# Editing a nanobody against a Bacteroidota thiamine-binding domain protein

A protein surface that mixes acidic and basic side chains with an exposed aromatic ring poses a difficult chemical problem. Its polar groups already have water as a partner, so a binder must offer suitable charge, reach and shape together. Here that surface belonged to a thiamine-binding protein domain-containing protein from Bacteroidota, and the binder was a nanobody (VHH). Every structure and binding outcome below was computed, and none was measured.

Target sequence: MEKQVTAEMSFFPVQTGDYKSEINKAIEIIRGFNLEYKIGLLSTTVRGDQTLIFKMVYKVFSSMDEQCKFVLSVKYSNLPL

Starting nanobody: EVQLAESGGGLVEPGGSLRLSCAASGRTSKIEEMGWGRQAPGKQRELVATIKKNGRKKYVDSVKGRFTISRDNAKNTVYLQMNSLKPEDTAVYYCNAEVEGRDGYYKESWGQGTQVTVSS

Predicted structure:
Amino acid sequence: MEKQVTAEMSFFPVQTGDYKSEINKAIEIIRGFNLEYKIGLLSTTVRGDQTLIFKMVYKVFSSMDEQCKFVLSVKYSNLPL
Amino acid sequence: EVQLAESGGGLVEPGGSLRLSCAASGRTSKIEEMGWGRQAPGKQRELVATIKKNGRKKYVDSVKGRFTISRDNAKNTVYLQMNSLKPEDTAVYYCNAEVEGRDGYYKESWGQGTQVTVSS
Repeated sequence: MEKQVTAEMSFFPVQTGDYKSEINKAIEIIRGFNLEYKIGLLSTTVRGDQTLIFKMVYKVFSSMDEQCKFVLSVKYSNLPL
Repeated sequence: EVQLAESGGGLVEPGGSLRLSCAASGRTSKIEEMGWGRQAPGKQRELVATIKKNGRKKYVDSVKGRFTISRDNAKNTVYLQMNSLKPEDTAVYYCNAEVEGRDGYYKESWGQGTQVTVSS
């Protein structure tokens, strides 16, 4: 059984007037993984296999680095959330 | 537990048309959105068209005006009508569903794919 991790992610585009478009791009990357996700008002929570969680976070950062300037904040937990 | 079954792929000449079908089974009442993605050789899979429960459709720019997504709610089936096909549309096309789970979490479900080849 793989190790389960929950990540709470906040993606804040900066220096752009089209911030909703950039947020949607980040969310579409998250949706592309085999993970459970919950899109909230202030953050997106993702849970699943530890290896996939860290791959997903890397992919969000590396892909969006080509799109805009941003702050990405992530909290990781090994609790069953 | 949603299962997705695609059909309708094939070989077609440039300018031709194909219609893809995707039947959903299992816990279909939990499906929030269905759609189609495609993956060309050496490229990442991209969503090309989606349709929500309320009928709202979205398309990527490269297929707007050529592809039409539709849904038969009674059959839990989505269709992708692909017109004016180009060689760059060649890809494996996958049916996709966004499925609601417990505690307000969602997960994507994907079919096994159907090959679409556009070649002279």

Residues are numbered sequentially along each chain, not by an antibody scheme. In the starting model, the binder's CDR3 loop lay along the target strand carrying Glu36, Tyr37 and Lys38, while binder Glu33, Glu98 and Glu108 gathered around Arg31 on a target helix. Each step edited the working design, meaning the best one so far.

## Step 1: p.Asp103Asn

Binder Asp103, in CDR3, formed a salt bridge with target Arg47 and a backbone hydrogen bond to target Lys38. With asparagine there, the nanobody was predicted to bind more loosely than the working design.

The backbone bond survived, but the salt bridge vanished. Asparagine is nearly the same size as aspartate, so the missing charge was the likely cause.

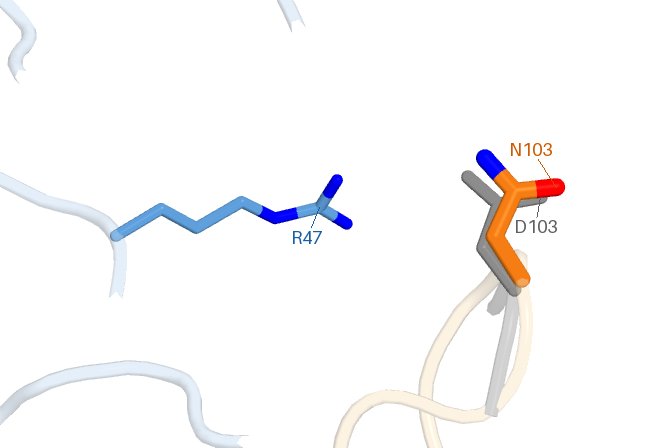
The p.Asp103Asn edit beside target Arg47, with the old side chain in gray, the new one in orange and target residues in blue. The close-ups each come from a single predicted structure, whose polar contacts are dashed; the discussion ignores those that don't recur across predictions.

## Step 2: p.Glu98Asp

Binder Glu98, also in CDR3, paired with target Arg31 and both hydrogen-bonded to and rested against target Tyr37. Once it was shortened to aspartate, predicted binding deteriorated.

Both polar links remained, but the packing on Tyr37 disappeared, as did binder Glu108's hydrogen bond to that residue. One methylene less probably left too little reach.

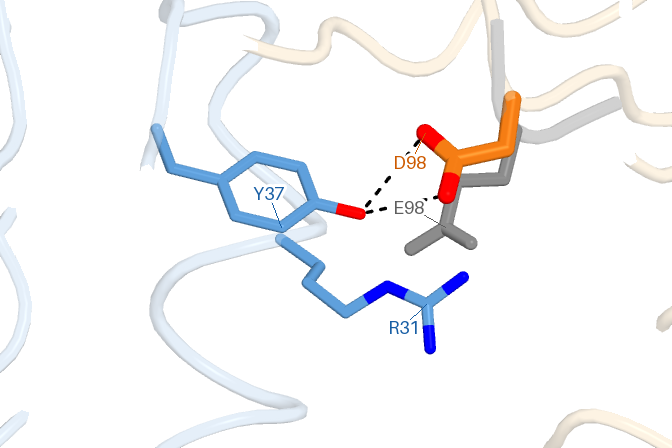
The p.Glu98Asp edit with target Arg31 and Tyr37.

## Step 3: p.Asp103Arg

This edit reversed the charge of binder Asp103, the partner of target Arg47. Under it, computed affinity moved downward.

Arginine kept the backbone bond to target Lys38 and added a hydrogen bond to the backbone of target Pro80, but it brought positive charge close to Arg47. Together with step 1, this suggested a preference for an acid here.

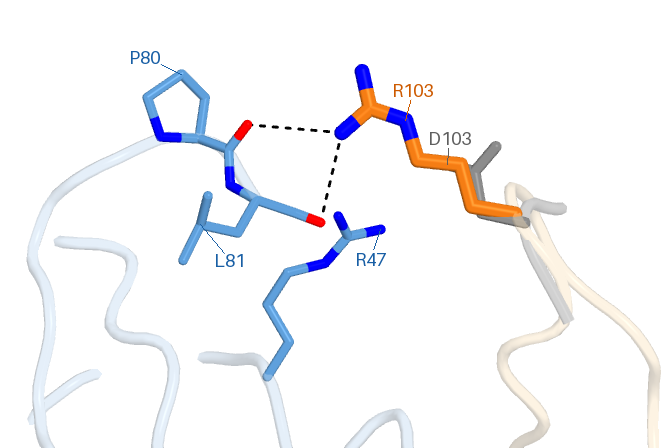
The p.Asp103Arg edit with target Arg47, Pro80 and Leu81.

## Step 4: p.Tyr105Glu

Binder Tyr105, in CDR3, lay against the target's Glu36, Tyr37, Lys38, Thr45 and Arg47, and hydrogen-bonded to the backbone of its terminal Leu81. The glutamate variant was predicted to be strongly affinity-lowering.

No reliable bound arrangement emerged, so new contacts could not be read. Despite the basic residues nearby, an acid apparently could not replace the broad ring.

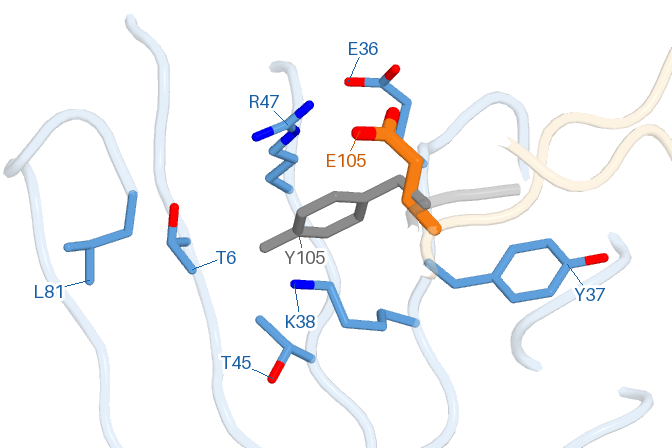
The p.Tyr105Glu variant laid onto the earlier design's pose, with target Thr6, Glu36, Tyr37, Lys38, Thr45, Arg47 and Leu81.

## Step 5: p.Glu108Asp

Binder Glu108, late in CDR3, nestled against target Arg31 and Tyr37, with a salt bridge to the first and a hydrogen bond to the second. Substituting aspartate strengthened predicted binding, and this variant became the working design.

Aspartate made the same contacts, so they did not explain the gain. A shorter, less flexible side chain may hold the same partners at lower cost.

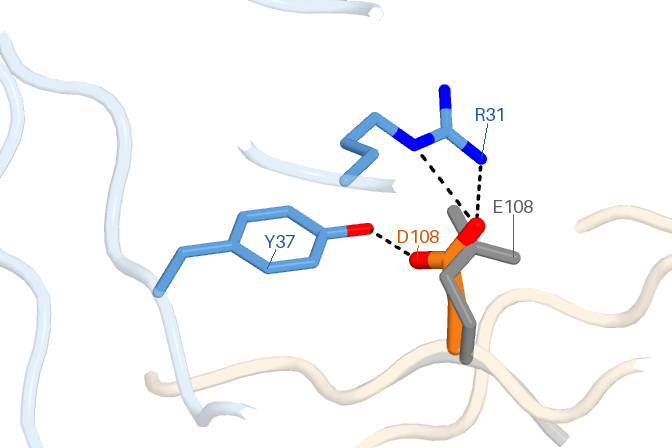
The p.Glu108Asp edit with target Arg31 and Tyr37.

## Step 6: p.Tyr105Thr

In the new working design, binder Tyr105 still covered target Glu36 through Lys38, along with Thr45 and Arg47. For the modelled complex, threonine was a severely affinity-reducing change.

The binder could not be placed with confidence. Threonine retains a hydroxyl but is probably far too short to span this patch.

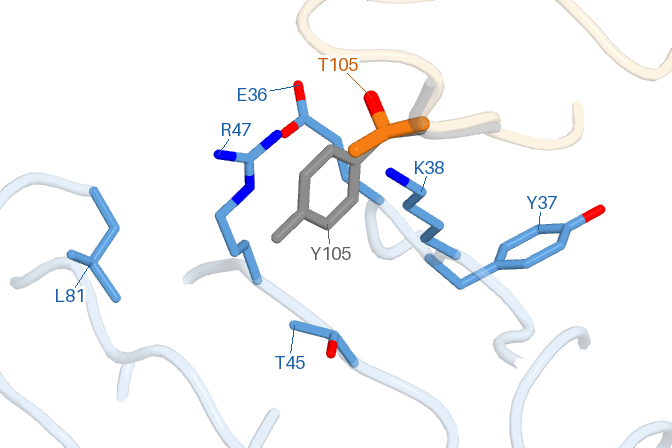
The p.Tyr105Thr edit with target Glu36, Tyr37, Lys38, Thr45, Arg47 and Leu81.

## Step 7: p.Glu98Gln

Binder Glu98 now held a salt bridge to target Arg31 and a hydrogen bond to target Tyr37. Glutamine gave a binder predicted to be tighter, and the edit was carried forward alongside p.Glu108Asp.

Only the hydrogen bond remained. With binder Glu33 and Asp108 already serving Arg31, another acid may have added more repulsion than attraction. Unlike aspartate in step 2, glutamine preserved the side chain's length.

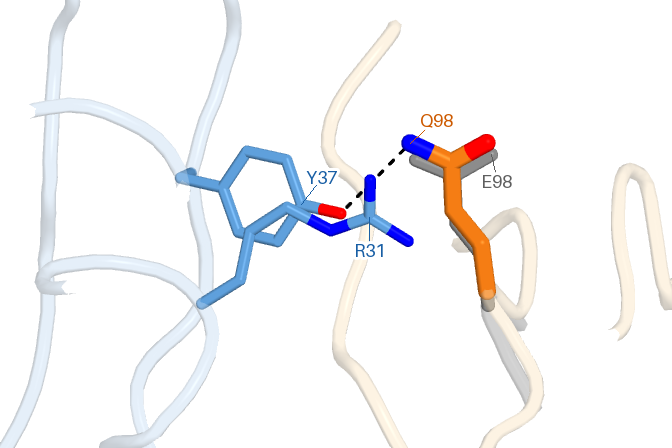
The p.Glu98Gln edit with target Arg31 and Tyr37.

## Step 8: p.Asp108Phe

Binder Asp108 touched target Arg31 and Tyr37, adding a salt bridge and a hydrogen bond respectively. With phenylalanine in its place, predicted binding deteriorated sharply.

The ring pressed against both residues but made neither polar link. Binder Gln98 gained a hydrogen bond to Arg31, while binder Glu33 lost its salt bridge there. The binder's framework also gave up Gln44's packing on target Ile29 and Leu47's backbone bond to target Glu28. The bulky ring probably disturbed the whole polar network.

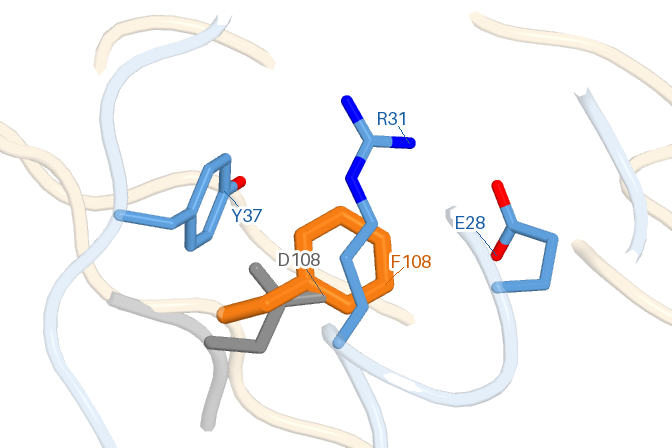
The p.Asp108Phe edit with target Glu28, Arg31 and Tyr37.

## Step 9: p.Tyr105Lys

Lysine replaced binder Tyr105, which spanned the target's strand patch and reached its Leu81 backbone. Under this edit, modelled affinity fell.

Lysine leaned only on target Glu36 and Lys38, and binder Lys107 lost its hydrogen bond to target Asn34 and its packing on Glu36. A slender chain evidently offered length without enough breadth.

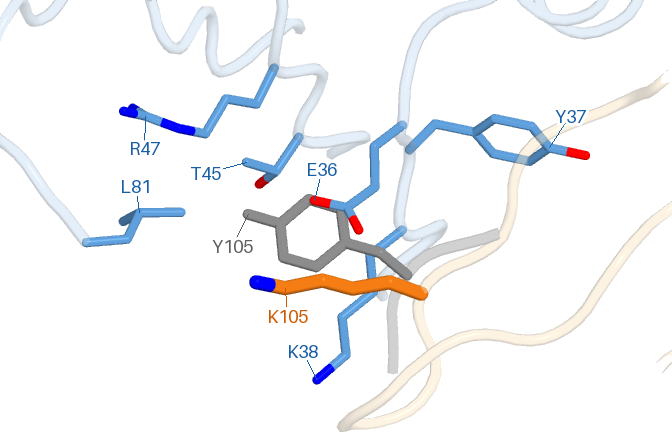
The p.Tyr105Lys edit with target Glu36, Tyr37, Lys38, Thr45, Arg47 and Leu81.

## Step 10: p.Gln98Tyr

Binder Gln98 hydrogen-bonded to target Tyr37. The tyrosine variant was computed to lower affinity greatly.

The new ring packed on Tyr37 without that bond, and binder Tyr106 no longer packed there. Binder Glu33 lost its salt bridge to target Arg31, and binder Leu47 its bond to target Glu28. The position seemed too confined for a ring.

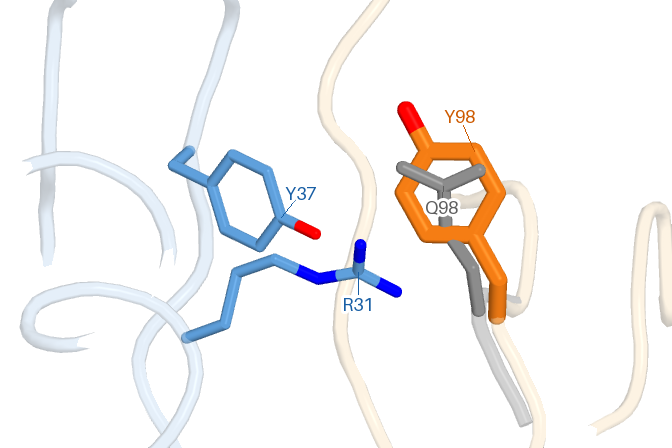
The p.Gln98Tyr edit with target Arg31 and Tyr37.

## Step 11: p.Asp108Glu

This edit restored the original glutamate in place of binder Asp108, the partner of target Arg31 and Tyr37, now with Gln98 present. It weakened predicted binding substantially.

Local contacts were unchanged, but binder Asn96 lost a hydrogen bond to Arg31, and binder Gln44 and Leu47 lost their packing on target Ile29 and bond to target Glu28. The extra methylene may have shifted how the nanobody sat against the helix.

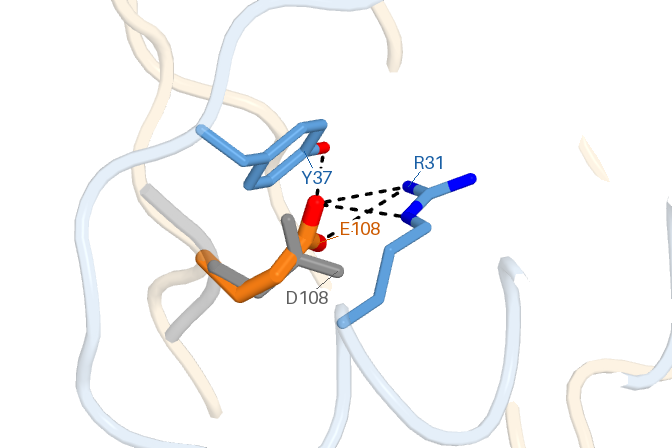
The p.Asp108Glu edit with target Arg31 and Tyr37.

## Step 12: p.Tyr105Val

Binder Tyr105, stretching from target Glu36 across to Arg47 and Leu81, became valine. In the predicted complex, this was an affinity-reducing change.

Valine reached only target Glu36 and Lys38. Binder Gln44 moved from target Ile29 to Lys59, and binder Leu47's bond to target Glu28 broke. Too little coverage was again the likely problem, though the contacts did not explain why valine fared less badly than similarly sized threonine.

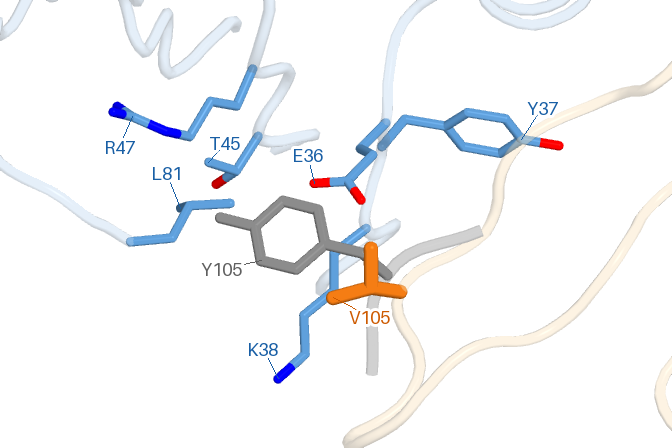
The p.Tyr105Val edit with target Glu36, Tyr37, Lys38, Thr45, Arg47 and Leu81.

## Step 13: p.Asp108Gln

Glutamine replaced binder Asp108, which linked target Arg31 and Tyr37. The resulting nanobody was predicted to bind far more loosely.

The amide instead hydrogen-bonded to the target backbone at Arg31, Phe33 and Leu35. The binder's framework slid too, with Gln44 meeting target Phe33 and Leu47 leaving target Glu28 for Arg31 and Gly32. These new contacts apparently could not replace a short acid's anchoring.

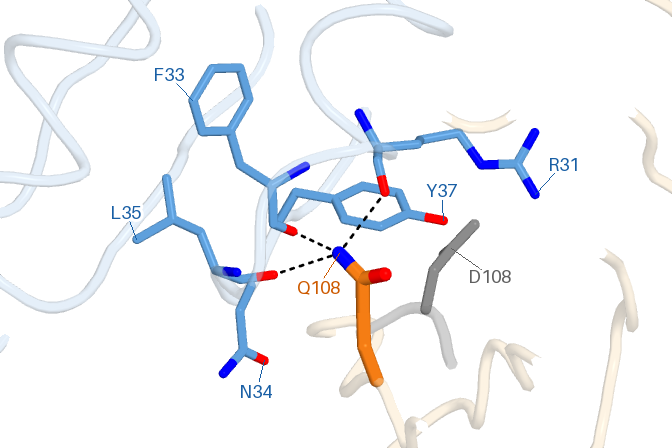
The p.Asp108Gln edit with target Arg31, Phe33, Asn34, Leu35 and Tyr37.

## Step 14: p.Lys107Asn

Binder Lys107, in CDR3, hydrogen-bonded to target Asn34 and lay along Asn34, Leu35 and Glu36. With asparagine, predicted binding declined relative to the working design.

The new side chain only grazed target Leu35, Glu36 and Tyr37. It probably lacked the reach to engage Asn34, and losing positive charge near Glu36 may also have mattered.

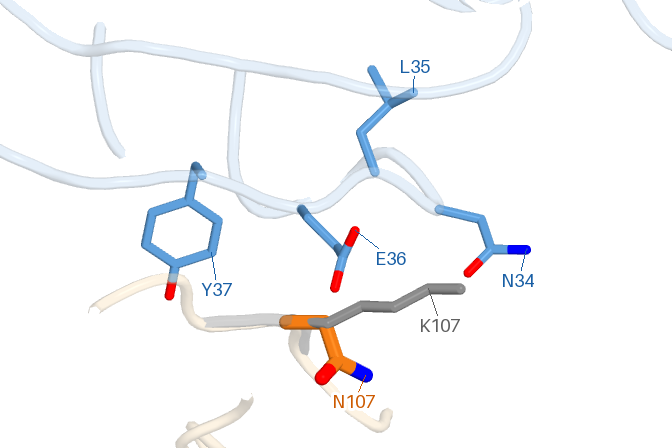
The p.Lys107Asn edit with target Asn34, Leu35, Glu36 and Tyr37.

## Step 15: p.Tyr105Leu

Leucine took the place of binder Tyr105, with its broad strand contact and bond to target Leu81. Computed affinity dropped steeply.

Leucine retained much of the packing but missed target Thr45 and Leu81. Binder Asp103 and Trp110 lost their hydrogen bonds to target Lys38 and Arg31, binder Lys107 left target Glu36, and binder Arg102 approached the like-charged target Arg47. Tyrosine's flat ring may therefore have helped position the whole loop.

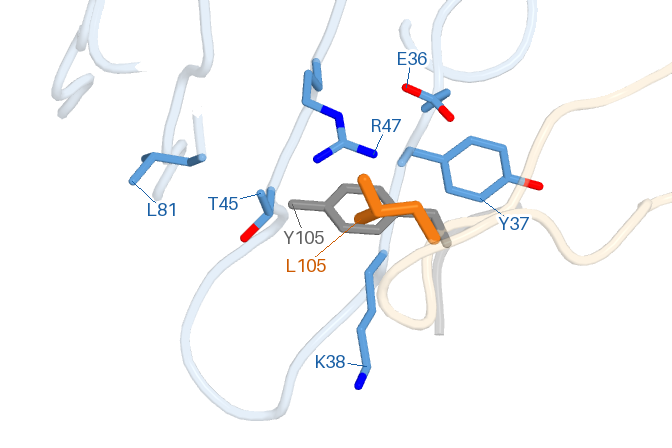
The p.Tyr105Leu edit with target Glu36, Tyr37, Lys38, Thr45, Arg47 and Leu81.

## Step 16: p.Arg102Tyr

Binder Arg102, in CDR3, only brushed target Arg47. The tyrosine variant was predicted to be roughly affinity-preserving, and the working design was retained.

Tyrosine made equally faint contact, suggesting that this position lay at the margin of the interface.

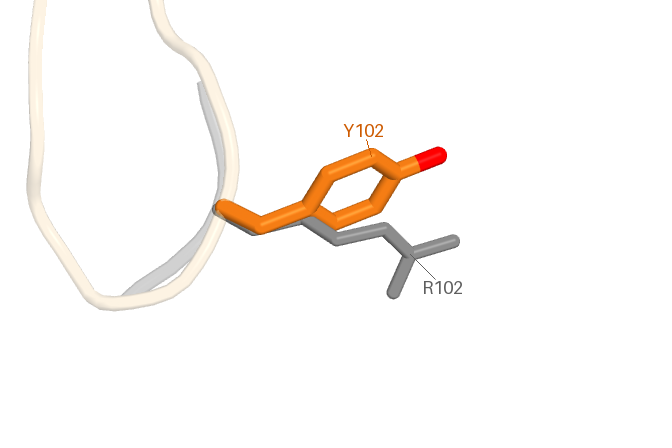
The p.Arg102Tyr edit, with no target residue close enough to be drawn.

## The final design

The best design was p.Glu98Gln/p.Glu108Asp. It had a confidently modelled interface and was predicted to bind far better than the starting nanobody.

Final sequence: EVQLAESGGGLVEPGGSLRLSCAASGRTSKIEEMGWGRQAPGKQRELVATIKKNGRKKYVDSVKGRFTISRDNAKNTVYLQMNSLKPEDTAVYYCNAQVEGRDGYYKDSWGQGTQVTVSS

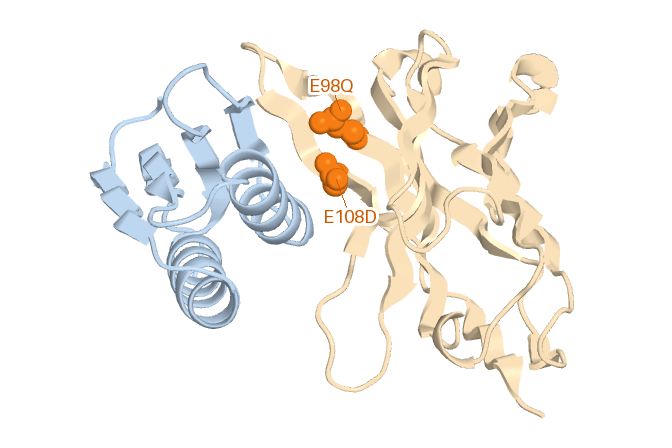
The whole final complex, with the target in pale blue, the binder in pale orange and side chains that differ from the start as orange spheres.

## What this target wants from a binder

Around target Arg31 and Tyr37, the predictions favored a short acid at binder position 108 and a neutral amide of glutamine's length at 98. Binder Glu33, Asn96 and Trp110 also engaged Arg31, while framework Gln44 and Leu47 rested on the same target helix. Edits that dislodged those framework contacts were all predicted to weaken binding.

Along the target strand, the predictions favored tyrosine at binder position 105 over every replacement tried, next to Tyr106's backbone pairing with target Tyr37. They also preferred the long Lys107 to asparagine, and Asp103 to a neutral or positive residue, although Asp103's salt bridge to target Arg47 was absent from the final model. Position 102 tolerated the one substitution tried.

The changes to avoid, by these predictions, were rings at binder positions 98 or 108, longer side chains at 108, positive charge at 103 and loss of the tyrosine at 105.